Researcher: The surface this nanobody covers combines strands and loops, with aromatic and methionine side chains flanked by lysines and arginines. It belongs to a DUF5655 domain-containing protein from Acidobacteriota.

The target sequence is: MKRARPKLHKISEEMKAWSVALADEVASWPQVKFRPMFGFLGAYRANKIFAALPRTRTMDPPNSVAFKLPMENKRLRAKAQSDKRIHFADMARASWLTFVMHSDADVNPALEWLGRAYEAAASQKKK

The starting nanobody is: EVKLVESGGGLVQPGGSLRLSCAASGSTFSFVIMGWYRQTPGKQRDLVADIEYGGGTDYGDSVKGRFTISRDNTKNTVYLQMNSLKPEDTAVYYCYGFSDDFKPYWGQGTQVTVSS

The two are predicted to dock like this:
Amino acid sequence: MKRARPKLHKISEEMKAWSVALADEVASWPQVKFRPMFGFLGAYRANKIFAALPRTRTMDPPNSVAFKLPMENKRLRAKAQSDKRIHFADMARASWLTFVMHSDADVNPALEWLGRAYEAAASQKKK
Amino acid sequence: EVKLVESGGGLVQPGGSLRLSCAASGSTFSFVIMGWYRQTPGKQRDLVADIEYGGGTDYGDSVKGRFTISRDNTKNTVYLQMNSLKPEDTAVYYCYGFSDDFKPYWGQGTQVTVSS
Repeated sequence: MKRARPKLHKISEEMKAWSVALADEVASWPQVKFRPMFGFLGAYRANKIFAALPRTRTMDPPNSVAFKLPMENKRLRAKAQSDKRIHFADMARASWLTFVMHSDADVNPALEWLGRAYEAAASQKKK
Repeated sequence: EVKLVESGGGLVQPGGSLRLSCAASGSTFSFVIMGWYRQTPGKQRDLVADIEYGGGTDYGDSVKGRFTISRDNTKNTVYLQMNSLKPEDTAVYYCYGFSDDFKPYWGQGTQVTVSS
């Protein structure tokens, strides 16, 4: 049996619009750079990735964006676990979590989580 | 079914080196992110390092400068070169990856012990 690369799951126009809206706001945050990351757009604060936004490819579930929260921040992780829009399933053991968009009303809540991830990306102990 | 399989763990003295490998088997897709987390008993998993498909890396503060992550995208394999090992690096090291649908996969873990 031959093996083939799975077909790309194309991003919907609706999710593309949400990703653009999120990226436009996030682009205004200090030290943010975006880099293409396969079918996604990786958001970095300085050199530390904190989010991935669908660009050409959908996530699973389809209308999701991904963001990083440090495993050691138990308070913030518990807040994430109580948010019904956050898909916690197989991701509960990792710093990466996904937020599932259902409507335009979710843009601001998604930005709040992206903001928390952005702030966490600044948490470096150099001293 | 897709599985991540770690290798290269073991016992090493302080100051020593180890190289971990993790290969994805059964996969027909590339991983967008691959990396390593570690866990000691009674604690949650901590990021050691991850690397995205295009080569961008992230390191935990405690390993920066001592560990180097790399990947071979044609083999769906990630490597962790661990140098200048310390007793506090003792942990179970878990391979980790996100599919091209950003779906998570975990390995079973490999023990690394740094002791005299």

Numbering is sequential along each chain, with no antibody scheme. How does the binder sit?

Modeller: Nothing here is measured in a lab: the structures are computed, and every effect is judged from the predicted interface. The binder's CDR3 puts F102 against target F40, A52, M59, A66 and W96, while its CDR2 aspartates D50 and D58 pair with target K68. Each round is compared with the template, the best design so far.

Researcher: What does T28D+I33P+F98L do?

Modeller: It comes out far behind in the prediction, with no reliable pose. In the template, binder I33 and F98 both rest on target W96, and T28 only grazes the target's N-terminal stretch. Proline may distort the end of CDR1, but the three mutations can't be separated.

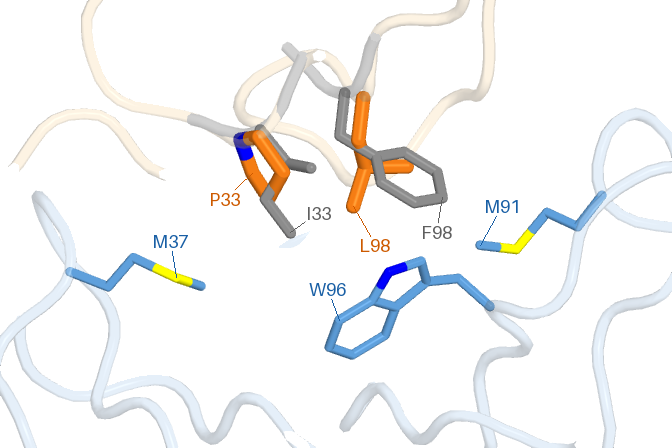
F98L and I33P overlaid on the template's pose near target M37, M91 and W96, with old side chains gray, new ones orange and target residues blue. In every panel, a dashed line is a polar contact in that particular model; the text counts only contacts that most of the models share.

Researcher: And T28D+I33E+F98V?

Modeller: Predicted binding is improved, and this becomes the template. Binder E33 trades packing on target W96 for a salt bridge with K68 and a hydrogen bond to S95, plausibly a better use of a position near a lysine. V98 still touches target W96, and D28 meets target A4. The pose shifts, drawing binder W106 to target M71 and the R93 backbone but breaking the D58 bridge to K68, among other contacts. The credit belongs to the set.

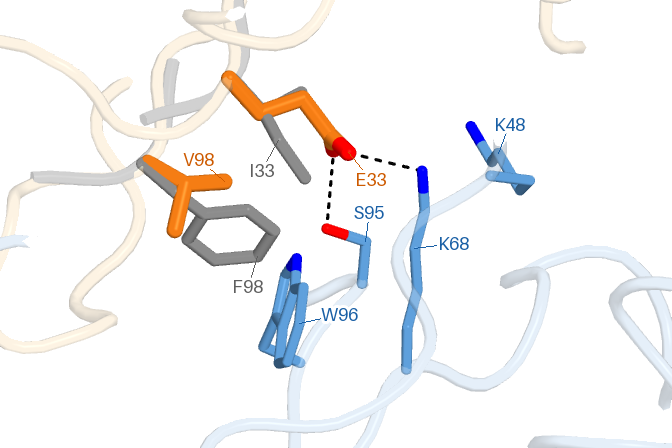
I33E and F98V near target K48, K68, S95 and W96, with the earlier binder overlaid on the variant's pose.

Researcher: How does F29Y+E33Q fare?

Modeller: Predicted affinity falls. In CDR1, Y29 keeps the contact with target R5 and adds P6, but Q33 loses both the K68 salt bridge and the S95 hydrogen bond. Glutamine has glutamate's shape without its charge, so the missing charge is the likelier cause.

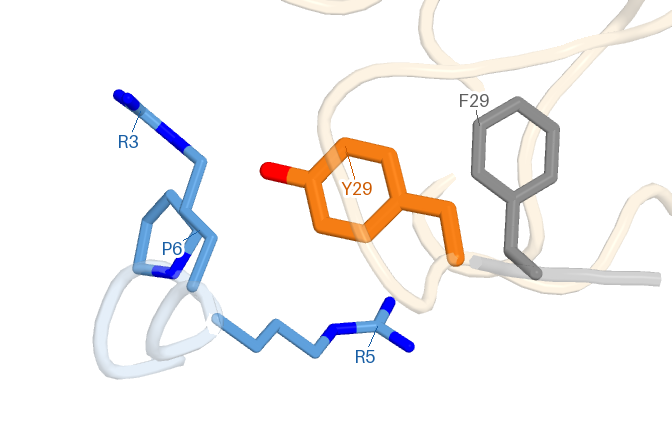
F29Y beside target R3, R5 and P6.

Researcher: What about G26Y+P104Q?

Modeller: That pair is computed to be unfavorable. Binder G26 only brushes target R3, and tyrosine finds no lasting partner. In CDR3, Q104 exchanges proline's packing on target A94 for a hydrogen bond to the W96 backbone. That may not repay the loss of a ring that stiffens the loop.

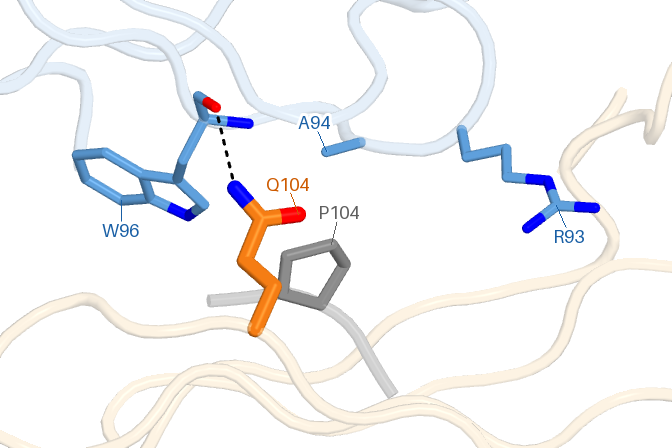
P104Q with target R93, A94 and W96.

Researcher: Where does F29L+D58Y land?

Modeller: Far behind in the prediction. Binder L29 still lies on target R5 and adds P6. Y58 packs on target Q124, where the aspartate only skimmed K48 and K125, and binder E33 loses its hydrogen bond to S95. These small changes hardly explain the drop, though removing an acid near lysines may contribute.

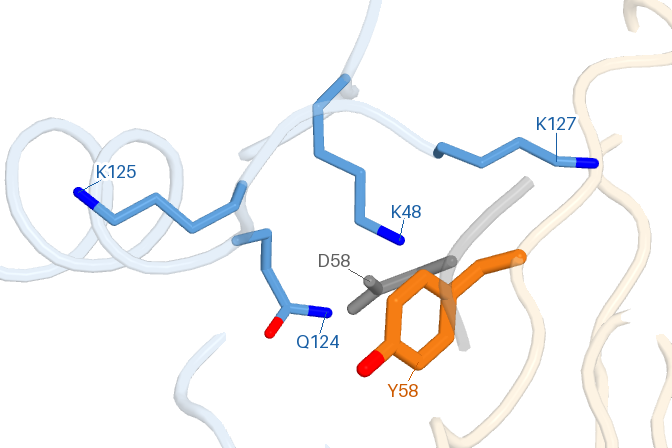
D58Y among target K48, Q124, K125 and K127.

Researcher: What happens with E33T+F102I?

Modeller: It is expected to hurt badly, and no dependable pose emerges. Threonine cannot replace binder E33's salt bridge to target K68. Isoleucine is hydrophobic, but probably lacks the reach and flat face with which F102 fills the pocket between target F40, M59 and W96.

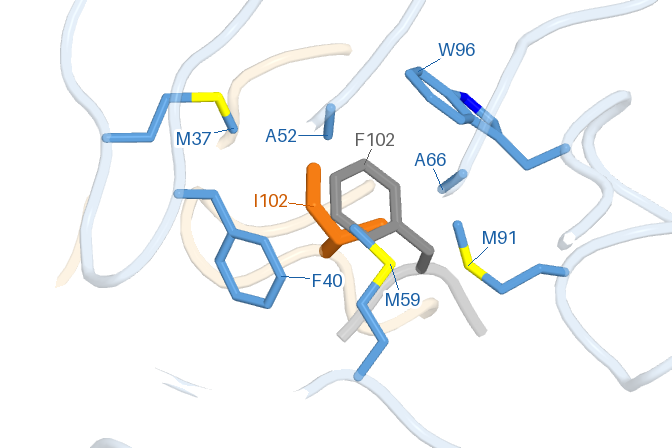
F102I amid target M37, F40, A52, M59, A66, M91 and W96.

Researcher: And G26P+Y53K+Y96N?

Modeller: Predicted binding is greatly reduced. None of the new residues holds a contact. Binder Y53 had packed on target F38, while binder Y96 had lain against M71 and S95, hydrogen bonding to the serine's side chain and backbone. The pose shifts, and binder S30 and V32 also leave F38. Losing two aromatic supports seems more relevant than the proline at the periphery.

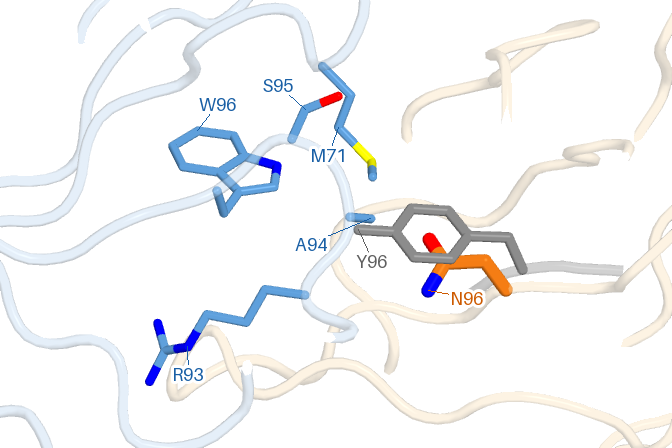
Y96N near target M71, R93, A94, S95 and W96.

Researcher: How about E33L+V98L?

Modeller: It comes out behind in the prediction. Both leucines pack on target W96, as V98 already did, but position 33 gives up its polar links to K68 and S95. In the shifted pose, binder Y37 gains hydrogen bonds to S95 while P104 and W106 lose contacts. Extra hydrophobic packing apparently doesn't compensate.

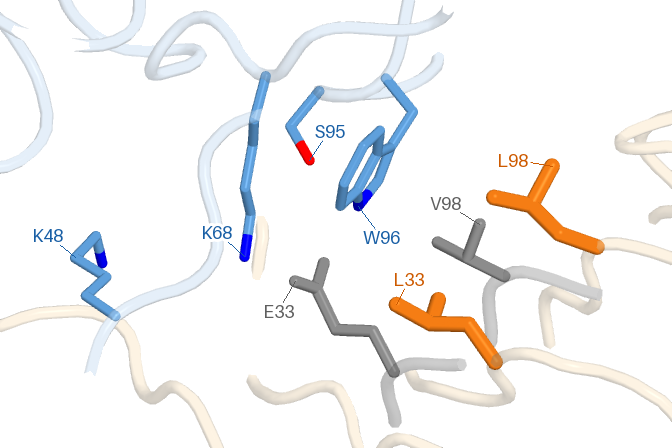
E33L and V98L with target K48, K68, S95 and W96.

Researcher: What does E52D+D101Q do?

Modeller: Predicted affinity rises sharply, making this the template. In CDR2, the shorter D52 keeps its packing on target I49 and adds a hydrogen bond to that residue's backbone. In CDR3, D101 had no stable partner, whereas Q101 bonds to the backbone of target T58 and D60. A neutral amide can donate hydrogen bonds and probably sits more easily beside acidic D60. Binder E33 also packs against K68 now. Either mutation, or both, could account for the gain.

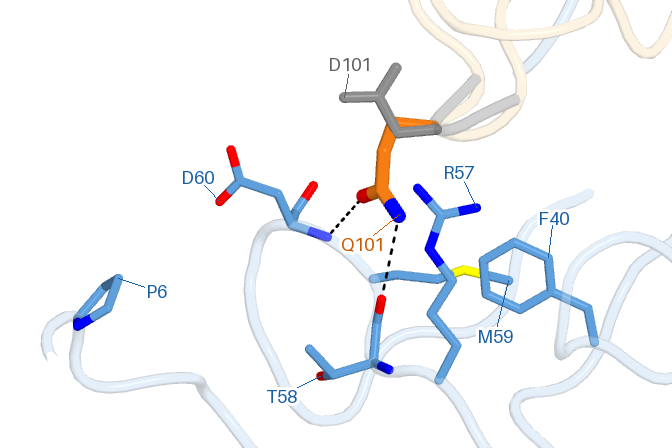
D101Q with target P6, F40, R57, T58, M59 and D60.

Researcher: And E33D+D58P+Y96F?

Modeller: The set is computed to be strongly unfavorable. In this template, binder E33, D50 and D58 form a charged network with target K48 and K68. The shorter D33 bridges only to K68, where glutamate reached both, and P58 forfeits its salt bridge. Binder F96, lacking the hydroxyl, leaves M71 and S95. D50's bridge to K48 and Q101's backbone bonds also go, so the damage looks widespread.

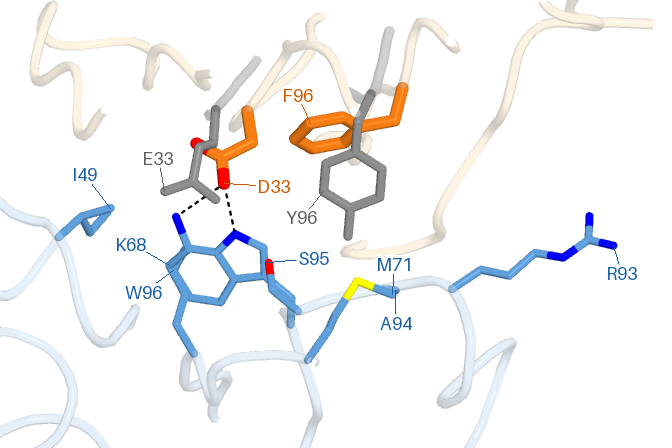
E33D and Y96F near target I49, K68, M71, R93, A94, S95 and W96.

Researcher: How does D52E+Y53T+F102N turn out?

Modeller: Predicted binding is much reduced, with no convincing pose. Binder position 52 returns to a residue that docked earlier, so suspicion falls more on the aromatics. Threonine removes the ring that lay on target F38, and asparagine offers a small polar group to F102's hydrophobic pocket.

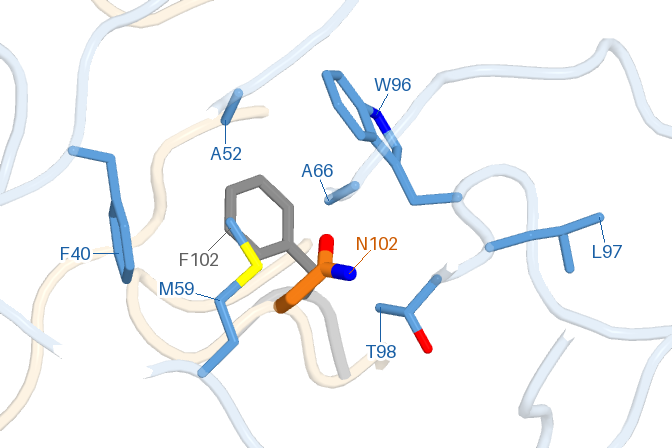
F102N overlaid on the template's pose, with target F40, A52, M59, A66, W96, L97 and T98.

Researcher: What about D50N+P104I?

Modeller: It is expected to hurt considerably. Binder D50 bridged to target K48 and K68, but neutral N50 only grazes K68. I104 retains the contact with target A94. Binder D52 and Q101 each lose a backbone hydrogen bond too. The missing charge is the more obvious explanation, although losing proline could also matter.

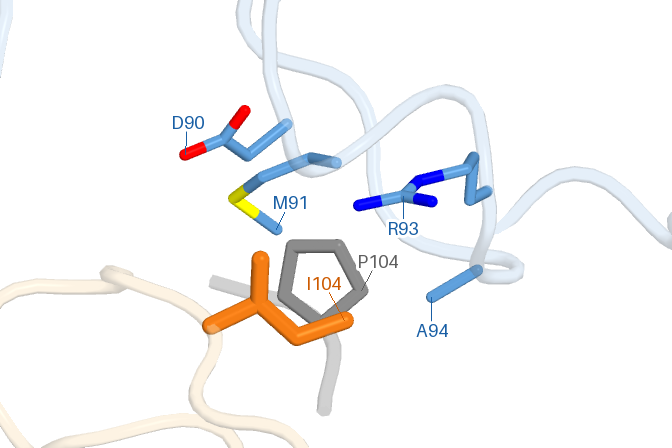
P104I beside target D90, M91, R93 and A94.

Researcher: And Y53R+G56D+D58Y?

Modeller: That comes out far behind in the prediction and yields no trustworthy pose. These CDR2 mutations remove the ring on target F38 and an acid paired with K68, and add a side chain where glycine skirted target N47 and K48. The new aspartate apparently cannot rescue the combination.

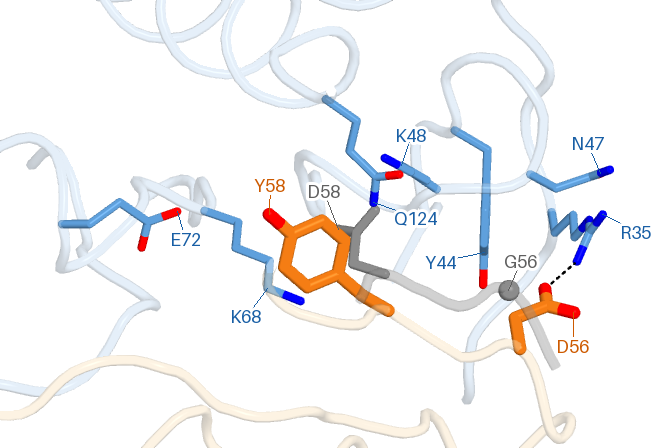
D58Y and G56D with target R35, Y44, N47, K48, K68, E72 and Q124.

Researcher: What does D52T+D58L give?

Modeller: Predicted affinity falls steeply. The binder docks differently, with T52 on target L8 and R57, and L58 on T56 and R57. The aspartates had held the I49 backbone and K68, which suggests they help set the binder's orientation.

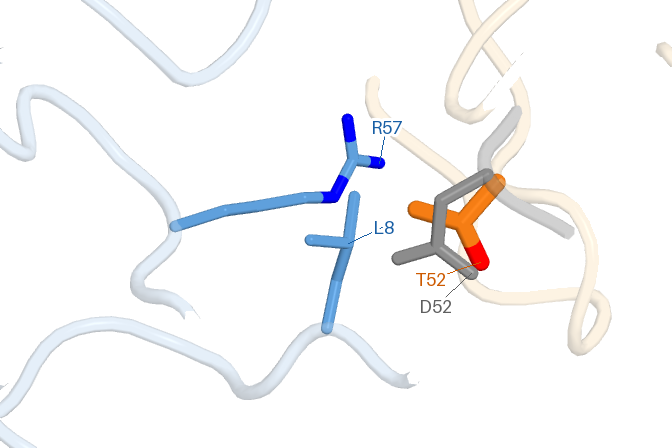
D52T near target L8 and R57, with the template overlaid on the variant's pose.

Researcher: How about D52Q+G56N+D58V?

Modeller: It is computed to be unfavorable. Binder N56 gains packing and a backbone hydrogen bond at target N47. However, Q52 touches I49 without the hydrogen bond, V58 touches K48 but has no bridge to K68, and binder D50 loses its bridge to K48. One new bond seems a poor exchange for two acids.

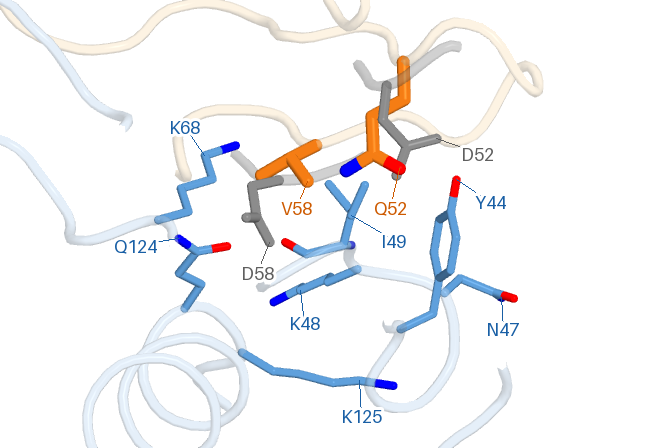
D52Q and D58V with target Y44, N47, K48, I49, K68, Q124 and K125.

Researcher: And D100G+Q101T?

Modeller: Predicted binding is sharply reduced. Binder D100 had packed on target F38 and paired with R57, while glycine merely brushes F40. T101 touches target L8 instead of bonding to the T58 and D60 backbone. CDR3 thus loses polar anchors right beside F102, and glycine may loosen the loop further.

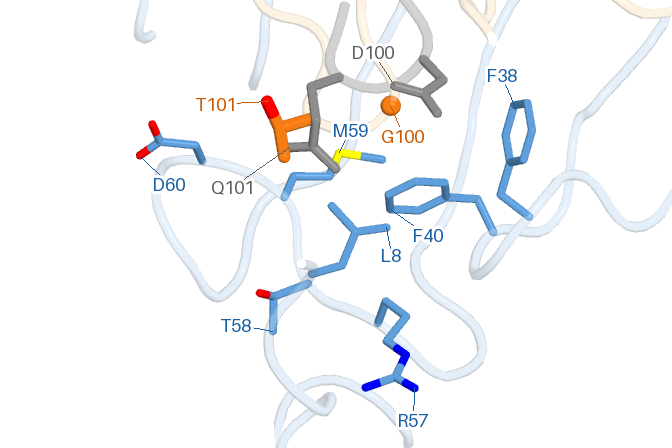
Q101T and D100G with target L8, F38, F40, R57, T58, M59 and D60.

Researcher: Which design is best overall?

Modeller: The one carrying T28D+I33E+E52D+F98V+D101Q. It comes out far ahead of the start in the prediction, with a confidently modelled interface, though whether it really binds is unknown.

Its sequence is: EVKLVESGGGLVQPGGSLRLSCAASGSDFSFVEMGWYRQTPGKQRDLVADIDYGGGTDYGDSVKGRFTISRDNTKNTVYLQMNSLKPEDTAVYYCYGVSDQFKPYWGQGTQVTVSS

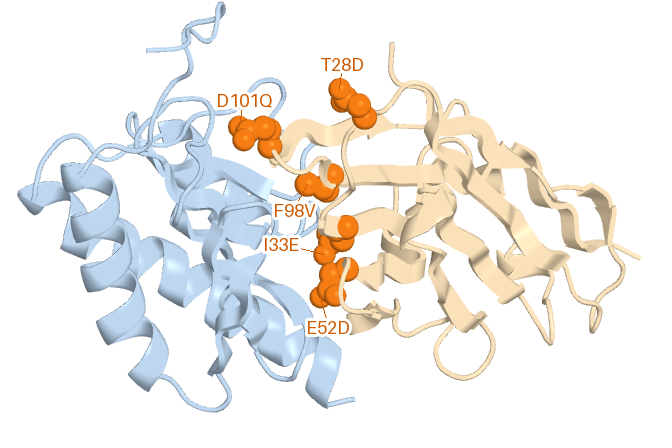
The whole final complex, with the target pale blue, the binder pale orange and side chains that differ from the start as orange spheres.

Researcher: What does this target want from a binder?

Modeller: Every round combines mutations, so preferences at single positions are inferences. The predictions favor an acidic cluster facing target K48 and K68, with glutamate at binder position 33 and aspartates at 50 and 58. They favor phenylalanine at 102 in the pocket of target F40, A52, M59, A66 and W96, supported by binder Y53 on F38, binder Y96 on M71 and S95, and V98 on target W96.

Around that core, they favor polar side chains of suitable reach: binder D52 for the I49 backbone, D100 for R57, and Q101 for the T58 and D60 backbone. Binder P104 and W106 cover the target loop at R93 and A94. The predictions argue against neutralizing the acidic cluster, replacing the aromatic anchors with smaller or charged residues, or giving up those polar links for extra hydrophobic contact.